An asparagine on a surface helix, with a histidine beside it and a tryptophan one turn away, marks the middle of this site. The target is a STAS/SEC14 domain-containing protein from Gammaproteobacteria, and the binder is an antibody Fv. The structures and binding effects described here, however plausible, are computed and have not been measured.

Target sequence: MQHGLNDVELQGNLFICRPKGAFNLEGVTEYETKFAHMAATLKGQVWGILNIYHDYETGGPDVQQRIWSQFNWSANHGCDFIGFVICNPLHEFAAKQTIKGIDIKQMKTFHDEPSAFAWIEQALQEANA

Starting antibody: VH: QVQLQESGAEVMKPGASVKISCKATGYILKFNLVEWVKQRPGHGLEWIGEIFPQFSWIYYNEKFKGKATFTADTSSNTAYMQLSSLTSEDSAVYYCARYISQVLYWGQGTTLTVSS VL: DIELTQSPATLSVTPGDSVSLSCRASQSIRDKLHWYQQKSHESPRLLIKYVSTLMSGIPSRFSGSGSGTDFTLSINSVETEDFGMYFCQQSLELPLTFGGGTKLEIK

Computed backbone of the complex, before any changes:
């Protein structure tokens, strides 16, 4: 049985991820499959990921390692910008663990969606100009 | 210590196949990209391709499709590259490398000599 | 594929000289250019990532500059341990590609 839902949307060169609930490995695998198909369209571009954590409850250690691995892959294939919209200190800690040891060009946290979109859309426009 | 250890030097005859191993220590291979690079005198460095074991994603440089085959054994933390139908043009040093944050961290290299 | 052209192929210098190594891309690669050093019988070692970010443990006499299509690795006051091969690498897209290398050798 899949646990956790991640509404993944690609708008231009920006992935918008809205994870909801607590994840198990089945929930992460479904997300990874969607992500792989979308990322193939971005070859040769600088792109970004915006993670919106309003309803996110994380997952166990195995899930966290899988998520880290996907961010590692992303940083190696054109992802220069990662944003997190966080609602509490647990989200802030989780965001830091998600990219720990990955030298992402710019990572920022925000407390509201408008600010996060403004930042990452401007960053992506400049990086691809 | 994070390290990539490749298998030892090989001398092969034309037409044979060889399998080069790349054992990772100090990190989990399953969750990391492995790149393969060829170095010949006079031809510089050529990227052969990559494998991402977690998702079984493999990308080959078009120049090496049909020549190279990548596999990984996550239980032994080891990646492999098989080279088929060897010719003298395959004589080179072959590197595996960890690819993280868009830069390469290289193994020690495996020298392959193909001669009759 | 993105082609990287390094020049000169060989630089013969005396220790203490300052040098510049060129890497030119066939199309803009933005700041996705990295530099490696390879000494005889060794694997390549990362010196500089993203054009100008010097890796920990690399002497400050090394620096990088450029953007887009034209990039330079500079060594201020070459030391004897600096002789060897230097390669640039682009990471904008697959296939990853490398320059042909510049050999830095003693005059």

Numbering runs sequentially along each chain, without an antibody scheme. Binder residues are marked heavy or light, and that central asparagine is target Asn76. Each design is compared with the parent sequence, meaning the best one so far.

Problem: Heavy Tyr99, in CDR-H3, rests on target Asn76 and hydrogen-bonds to it through its own backbone. Is heavy Y99R beneficial, detrimental or neutral?

Solution: Beneficial, by prediction, and it enters the parent sequence. Arginine keeps both contacts and adds a hydrogen bond to the backbone of target Asn76. Its long, flexible hydrogen-bond donor probably reaches a carbonyl that tyrosine could not.

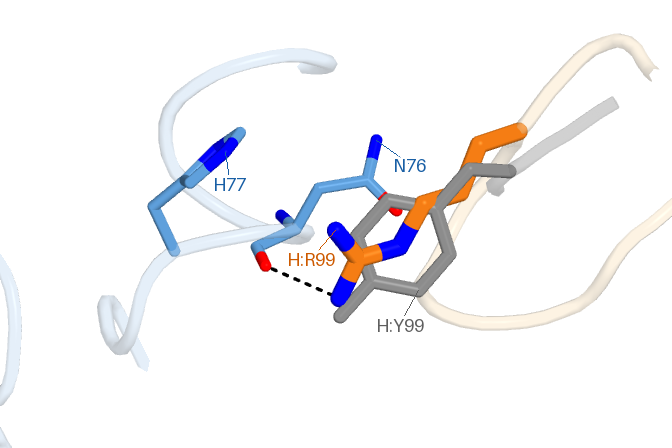
Heavy Y99R beside target Asn76 and His77, with the old side chain gray, the new one orange and target residues blue. Dashes in these pictures mark polar contacts in a single prediction; a bond that most other predictions lack is treated as absent in the text.

Problem: Heavy Leu33, in CDR-H1, lies against target Asn76 and His77, while heavy Gln102, in CDR-H3, hydrogen-bonds to target Ala75 and Asn76. What verdict would you give heavy L33H/Q102H?

Solution: Unfavourable; predicted binding goes down. Heavy His102 keeps glutamine's contacts, and heavy His33 adds packing on target Trp73 and a hydrogen bond to Asn76. The contacts do not explain the decline.

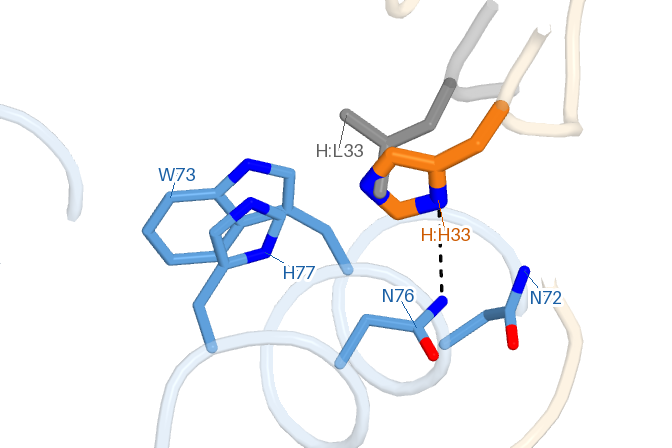
Heavy L33H with target Asn72, Trp73, Asn76 and His77.

Problem: Heavy Phe55, in CDR-H2, leans on target Glu32. True or false: heavy F55L weakens predicted binding.

Solution: False; it barely shifts, and the parent sequence stays. Leucine covers the same glutamate, suggesting that this contact needs no aromatic ring.

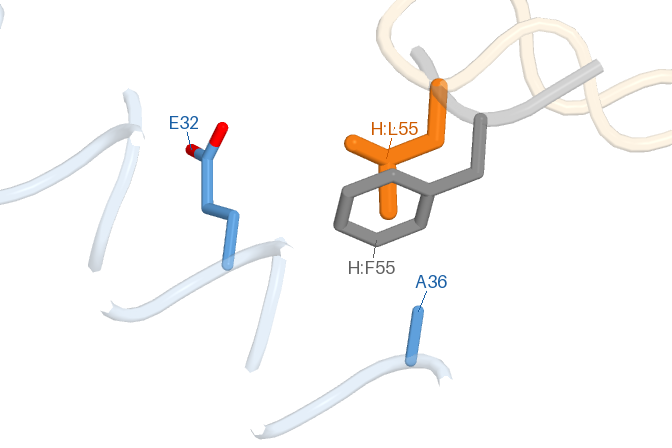
Heavy F55L with target Glu32 and Ala36.

Problem: Heavy Phe31, in CDR-H1, sits against target Gln65 and Ser69. Heavy Arg99 hydrogen-bonds to target Asn76, which heavy Ile100 only grazes. What is the expected effect of heavy F31L/R99H/I100T?

Solution: It is expected to diminish binding. Heavy Leu31 still meets target Gln65 but trades packing on Ser69 for a backbone hydrogen bond, and heavy Thr100 makes little contact. Heavy His99 lacks arginine's extra hydrogen bond, a plausible cause, though no swap is isolated.

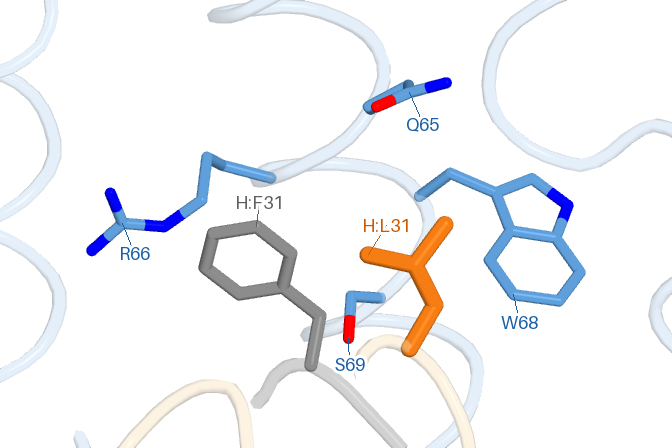
Heavy F31L with target Gln65, Arg66, Trp68 and Ser69.

Problem: Heavy Glu50, in CDR-H2, hydrogen-bonds to target His77, and heavy Phe55 touches target Glu32. Heavy Ser101, in CDR-H3, hydrogen-bonds to target Asn76 and the backbone of Asp103. Choose a label for heavy E50T/F55L/S101A: beneficial, detrimental or neutral.

Solution: Strongly detrimental in the prediction, with no reliable placement of the antibody. Heavy F55L was tolerated alone, so suspicion falls on removing the carboxylate at heavy 50, the hydroxyl at heavy 101, or both.

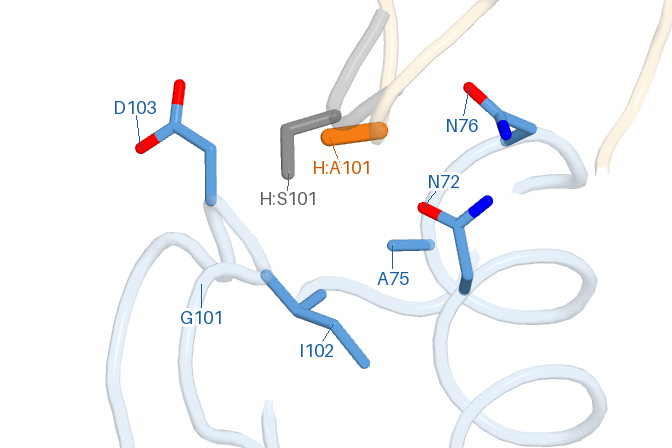
Heavy S101A with target Asn72, Ala75, Asn76 and Asp103.

Problem: Heavy Glu50 pairs with target His77, and heavy Ser101 links target Asn76 and Asp103. What is your verdict on heavy E50K/S101K?

Solution: Very unfavourable; predicted binding falls sharply, and the complex is too uncertain to read. Lysine cannot accept a hydrogen bond as glutamate does, and it may be too long for serine's place.

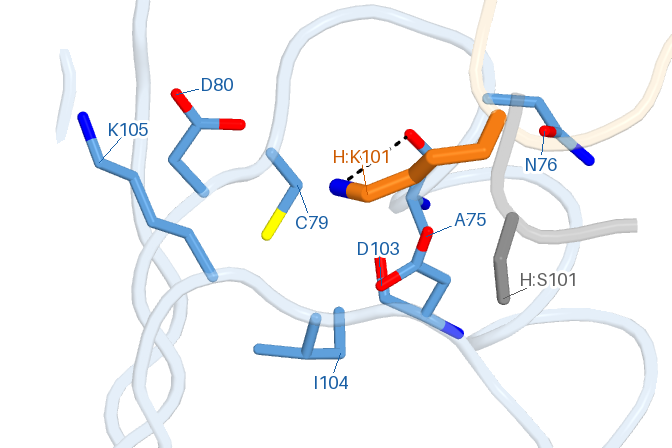
Heavy S101K with target Asn76, Asp80, Asp103 and Lys105.

Problem: Heavy Leu33 nestles against target Asn76 and His77. True or false: heavy L33F makes a weaker predicted binder.

Solution: True, much weaker, and no trustworthy binding mode emerges. This swap stands alone, so the loss belongs to it. A rigid phenyl ring probably crowds the centre of the site while offering no hydrogen bond.

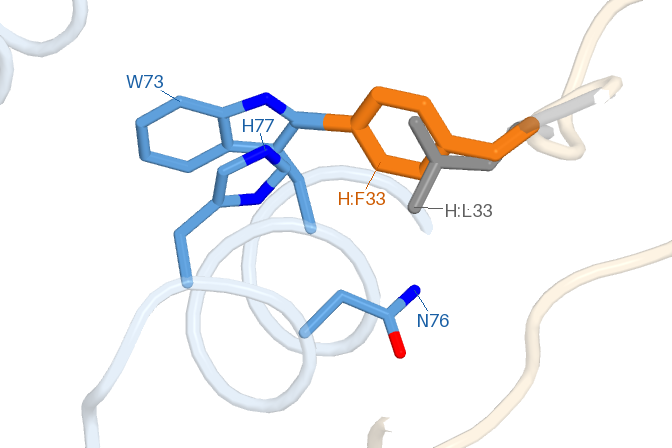
Heavy L33F with target Trp73, Asn76 and His77.

Problem: Heavy Glu50 hydrogen-bonds to target His77, and light Tyr50, in CDR-L2, just brushes target Asp103. In brief, what should heavy E50R with light Y50V do?

Solution: It is expected to diminish binding greatly. Heavy Arg50 bonds to target His77 and the Asn76 backbone, while light Val50 has no lasting contact. Meanwhile, heavy Arg99 loses its hydrogen bonds to target Asn76, and heavy Gln102 its bond to Ala75. The new arginine may be displacing CDR-H3.

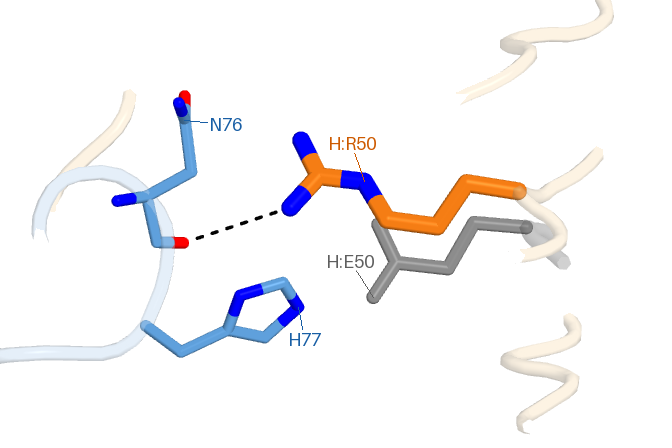
Heavy E50R with target Asn76 and His77.

Problem: Heavy Gln102 hydrogen-bonds to the backbone of target Ala75, and meets Asn76 through both packing and its own backbone. Is heavy Q102G beneficial, detrimental or neutral?

Solution: Neutral in the model, so the parent sequence keeps glutamine. Glycine retains only the backbone hydrogen bond to target Asn76, which suggests that the side chain contributes little.

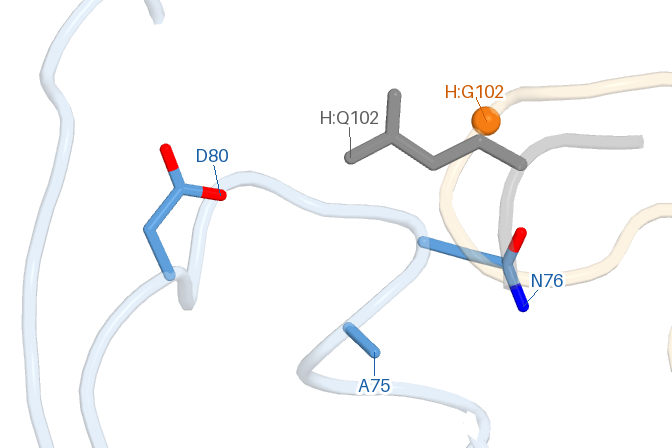
Heavy Q102G with target Ala75, Asn76 and Asp80.

Problem: Heavy Phe31 rests on target Gln65 and Ser69. In CDR-H2, heavy Glu50 and Tyr59 hydrogen-bond to target His77 and Lys43, respectively. How would you judge heavy F31M/E50D/Y59W?

Solution: Very unfavourable; predicted binding drops steeply, leaving no dependable pose. Aspartate keeps the charge but may fall short of target His77. The lost ring at heavy 31 or hydroxyl at heavy 59 could also be responsible.

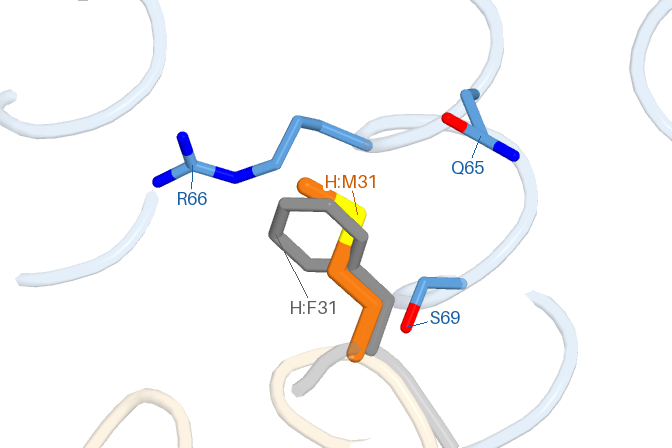
Heavy F31M with target Gln65, Arg66 and Ser69.

Problem: Heavy Leu33 touches target Asn76 and His77, whereas heavy Leu29 (CDR-H1) and light Glu93 (CDR-L3) make no consistent contact. True or false: heavy L29I/L33E with light E93T weakens predicted binding.

Solution: False; it strengthens it, and all three swaps join the parent sequence. Heavy Glu33 hydrogen-bonds to target Asn76 and His77 and packs against Trp73. A flexible acceptor plausibly suits these polar neighbours, although the other swaps, still out of contact, may help indirectly. Elsewhere, heavy Ile100 reaches target Trp68 and light Arg30 pairs with target Asp80.

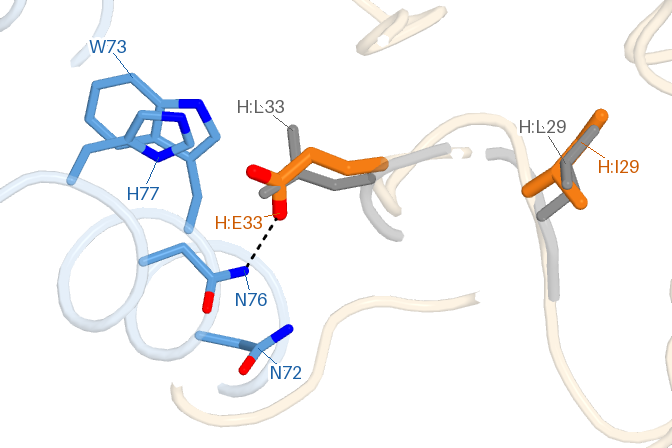
Heavy L33E and L29I with target Asn72, Trp73, Asn76 and His77.

Problem: Light Arg30, in CDR-L1, forms a salt bridge with target Asp80 while lying near the like-charged Lys105. What effect do you expect from light R30H?

Solution: It is expected to reduce binding. Histidine only skims target Val46, Ala127 and Asn128. Shorter and mostly uncharged, it probably cannot replace arginine's long polar reach.

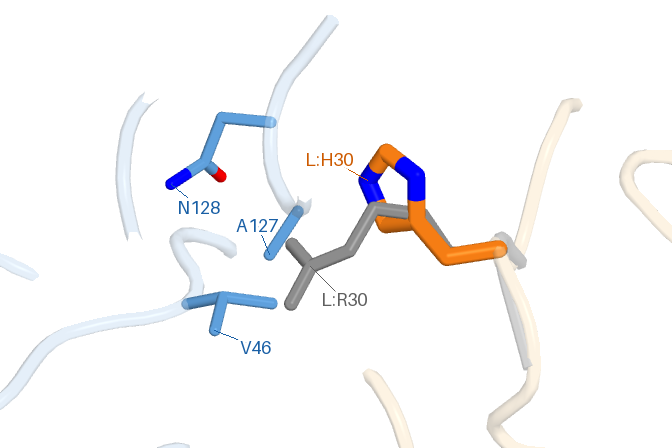
Light R30H with target Val46, Ala127 and Asn128, the old binder laid onto the new pose.

Problem: Heavy Ile28, in CDR-H1, grazes target Gln65. Heavy Arg99 and Ser101 both hydrogen-bond to target Asn72 and Asn76, and the serine also holds Asp103. Which label fits heavy I28F/R99S/S101T: beneficial, detrimental or neutral?

Solution: Severely detrimental, as computed, with no convincing docked structure. Serine lacks arginine's reach, and threonine's extra methyl may crowd the loop, but the three swaps cannot be separated.

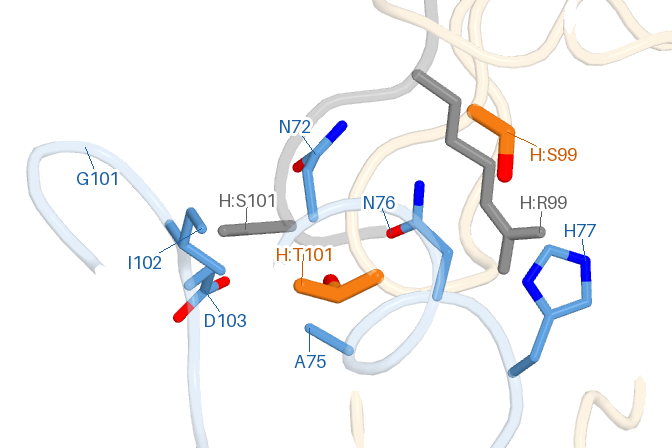
Heavy S101T and R99S with target Asn72, Asn76, His77 and Asp103.

Problem: Heavy Gln54, in CDR-H2, hydrogen-bonds to target Glu32 and Gln70, and heavy Ile100 touches target Trp68. What verdict does heavy Q54I/I100F deserve?

Solution: Favourable; predicted binding goes up, and both swaps are kept. The pose shifts, with heavy Ile54 lying against target Arg66 and heavy Phe100 spreading over target Trp68, Asn72, Gly101 and Ile102. Heavy Phe31 now meets target Trp68 too. Covering this largely nonpolar patch may outweigh the lost hydrogen bonds, though neither swap was tried alone.

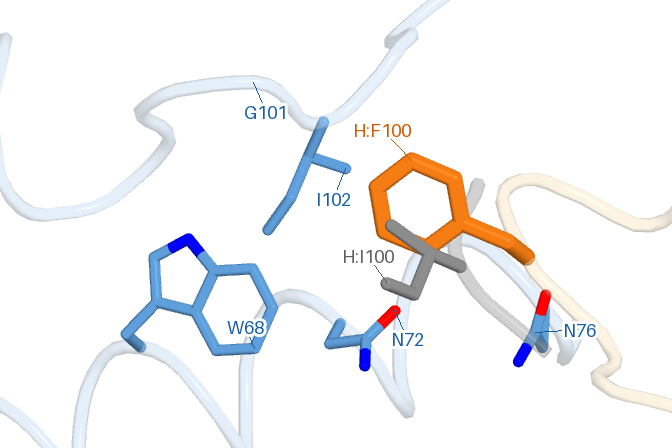
Heavy I100F with target Trp68, Asn72, Gly101 and Ile102.

The best design carries heavy L29I/L33E/Q54I/Y99R/I100F and light E93T. It is predicted to bind far better than the starting antibody, with a confidently modelled interface.

Final antibody: VH: QVQLQESGAEVMKPGASVKISCKATGYIIKFNEVEWVKQRPGHGLEWIGEIFPIFSWIYYNEKFKGKATFTADTSSNTAYMQLSSLTSEDSAVYYCARRFSQVLYWGQGTTLTVSS VL: DIELTQSPATLSVTPGDSVSLSCRASQSIRDKLHWYQQKSHESPRLLIKYVSTLMSGIPSRFSGSGSGTDFTLSINSVETEDFGMYFCQQSLTLPLTFGGGTKLEIK

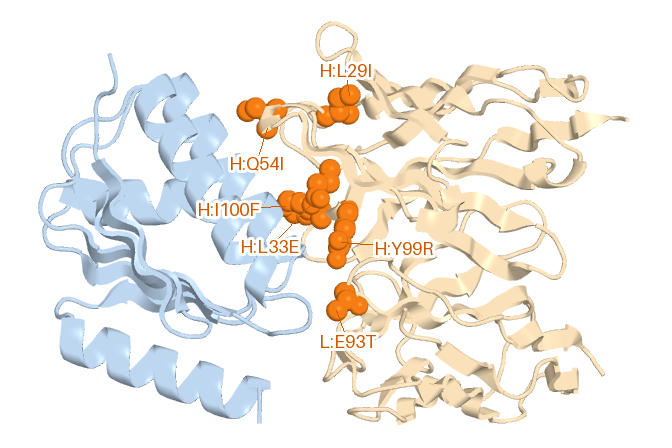
The final complex, with the target pale blue, the binder pale orange and side chains that differ from the start as orange spheres.

The predictions favour a polar centre around target Asn76 and His77: glutamates at heavy 33 and 50, arginine at heavy 99, and a small serine at heavy 101 that also reaches target Asp103. Around it they favour nonpolar packing, with heavy Phe31 and Phe100 on target Trp68, heavy Phe52 and Trp57 on target Trp73, and heavy Ile54 on target Arg66. At the edge, light Asp31, Lys32 and Lys49 complement target Lys105, Asp80 and Asp103, respectively, though they were never varied. Light 30 does better with arginine than histidine, even though its partners change with the pose.

Heavy 55 tolerates leucine and heavy 102 tolerates glycine. The predictions argue against phenylalanine at heavy 33 and against replacing heavy Glu50 or Ser101: every design that changed either fared far worse, although always alongside other swaps.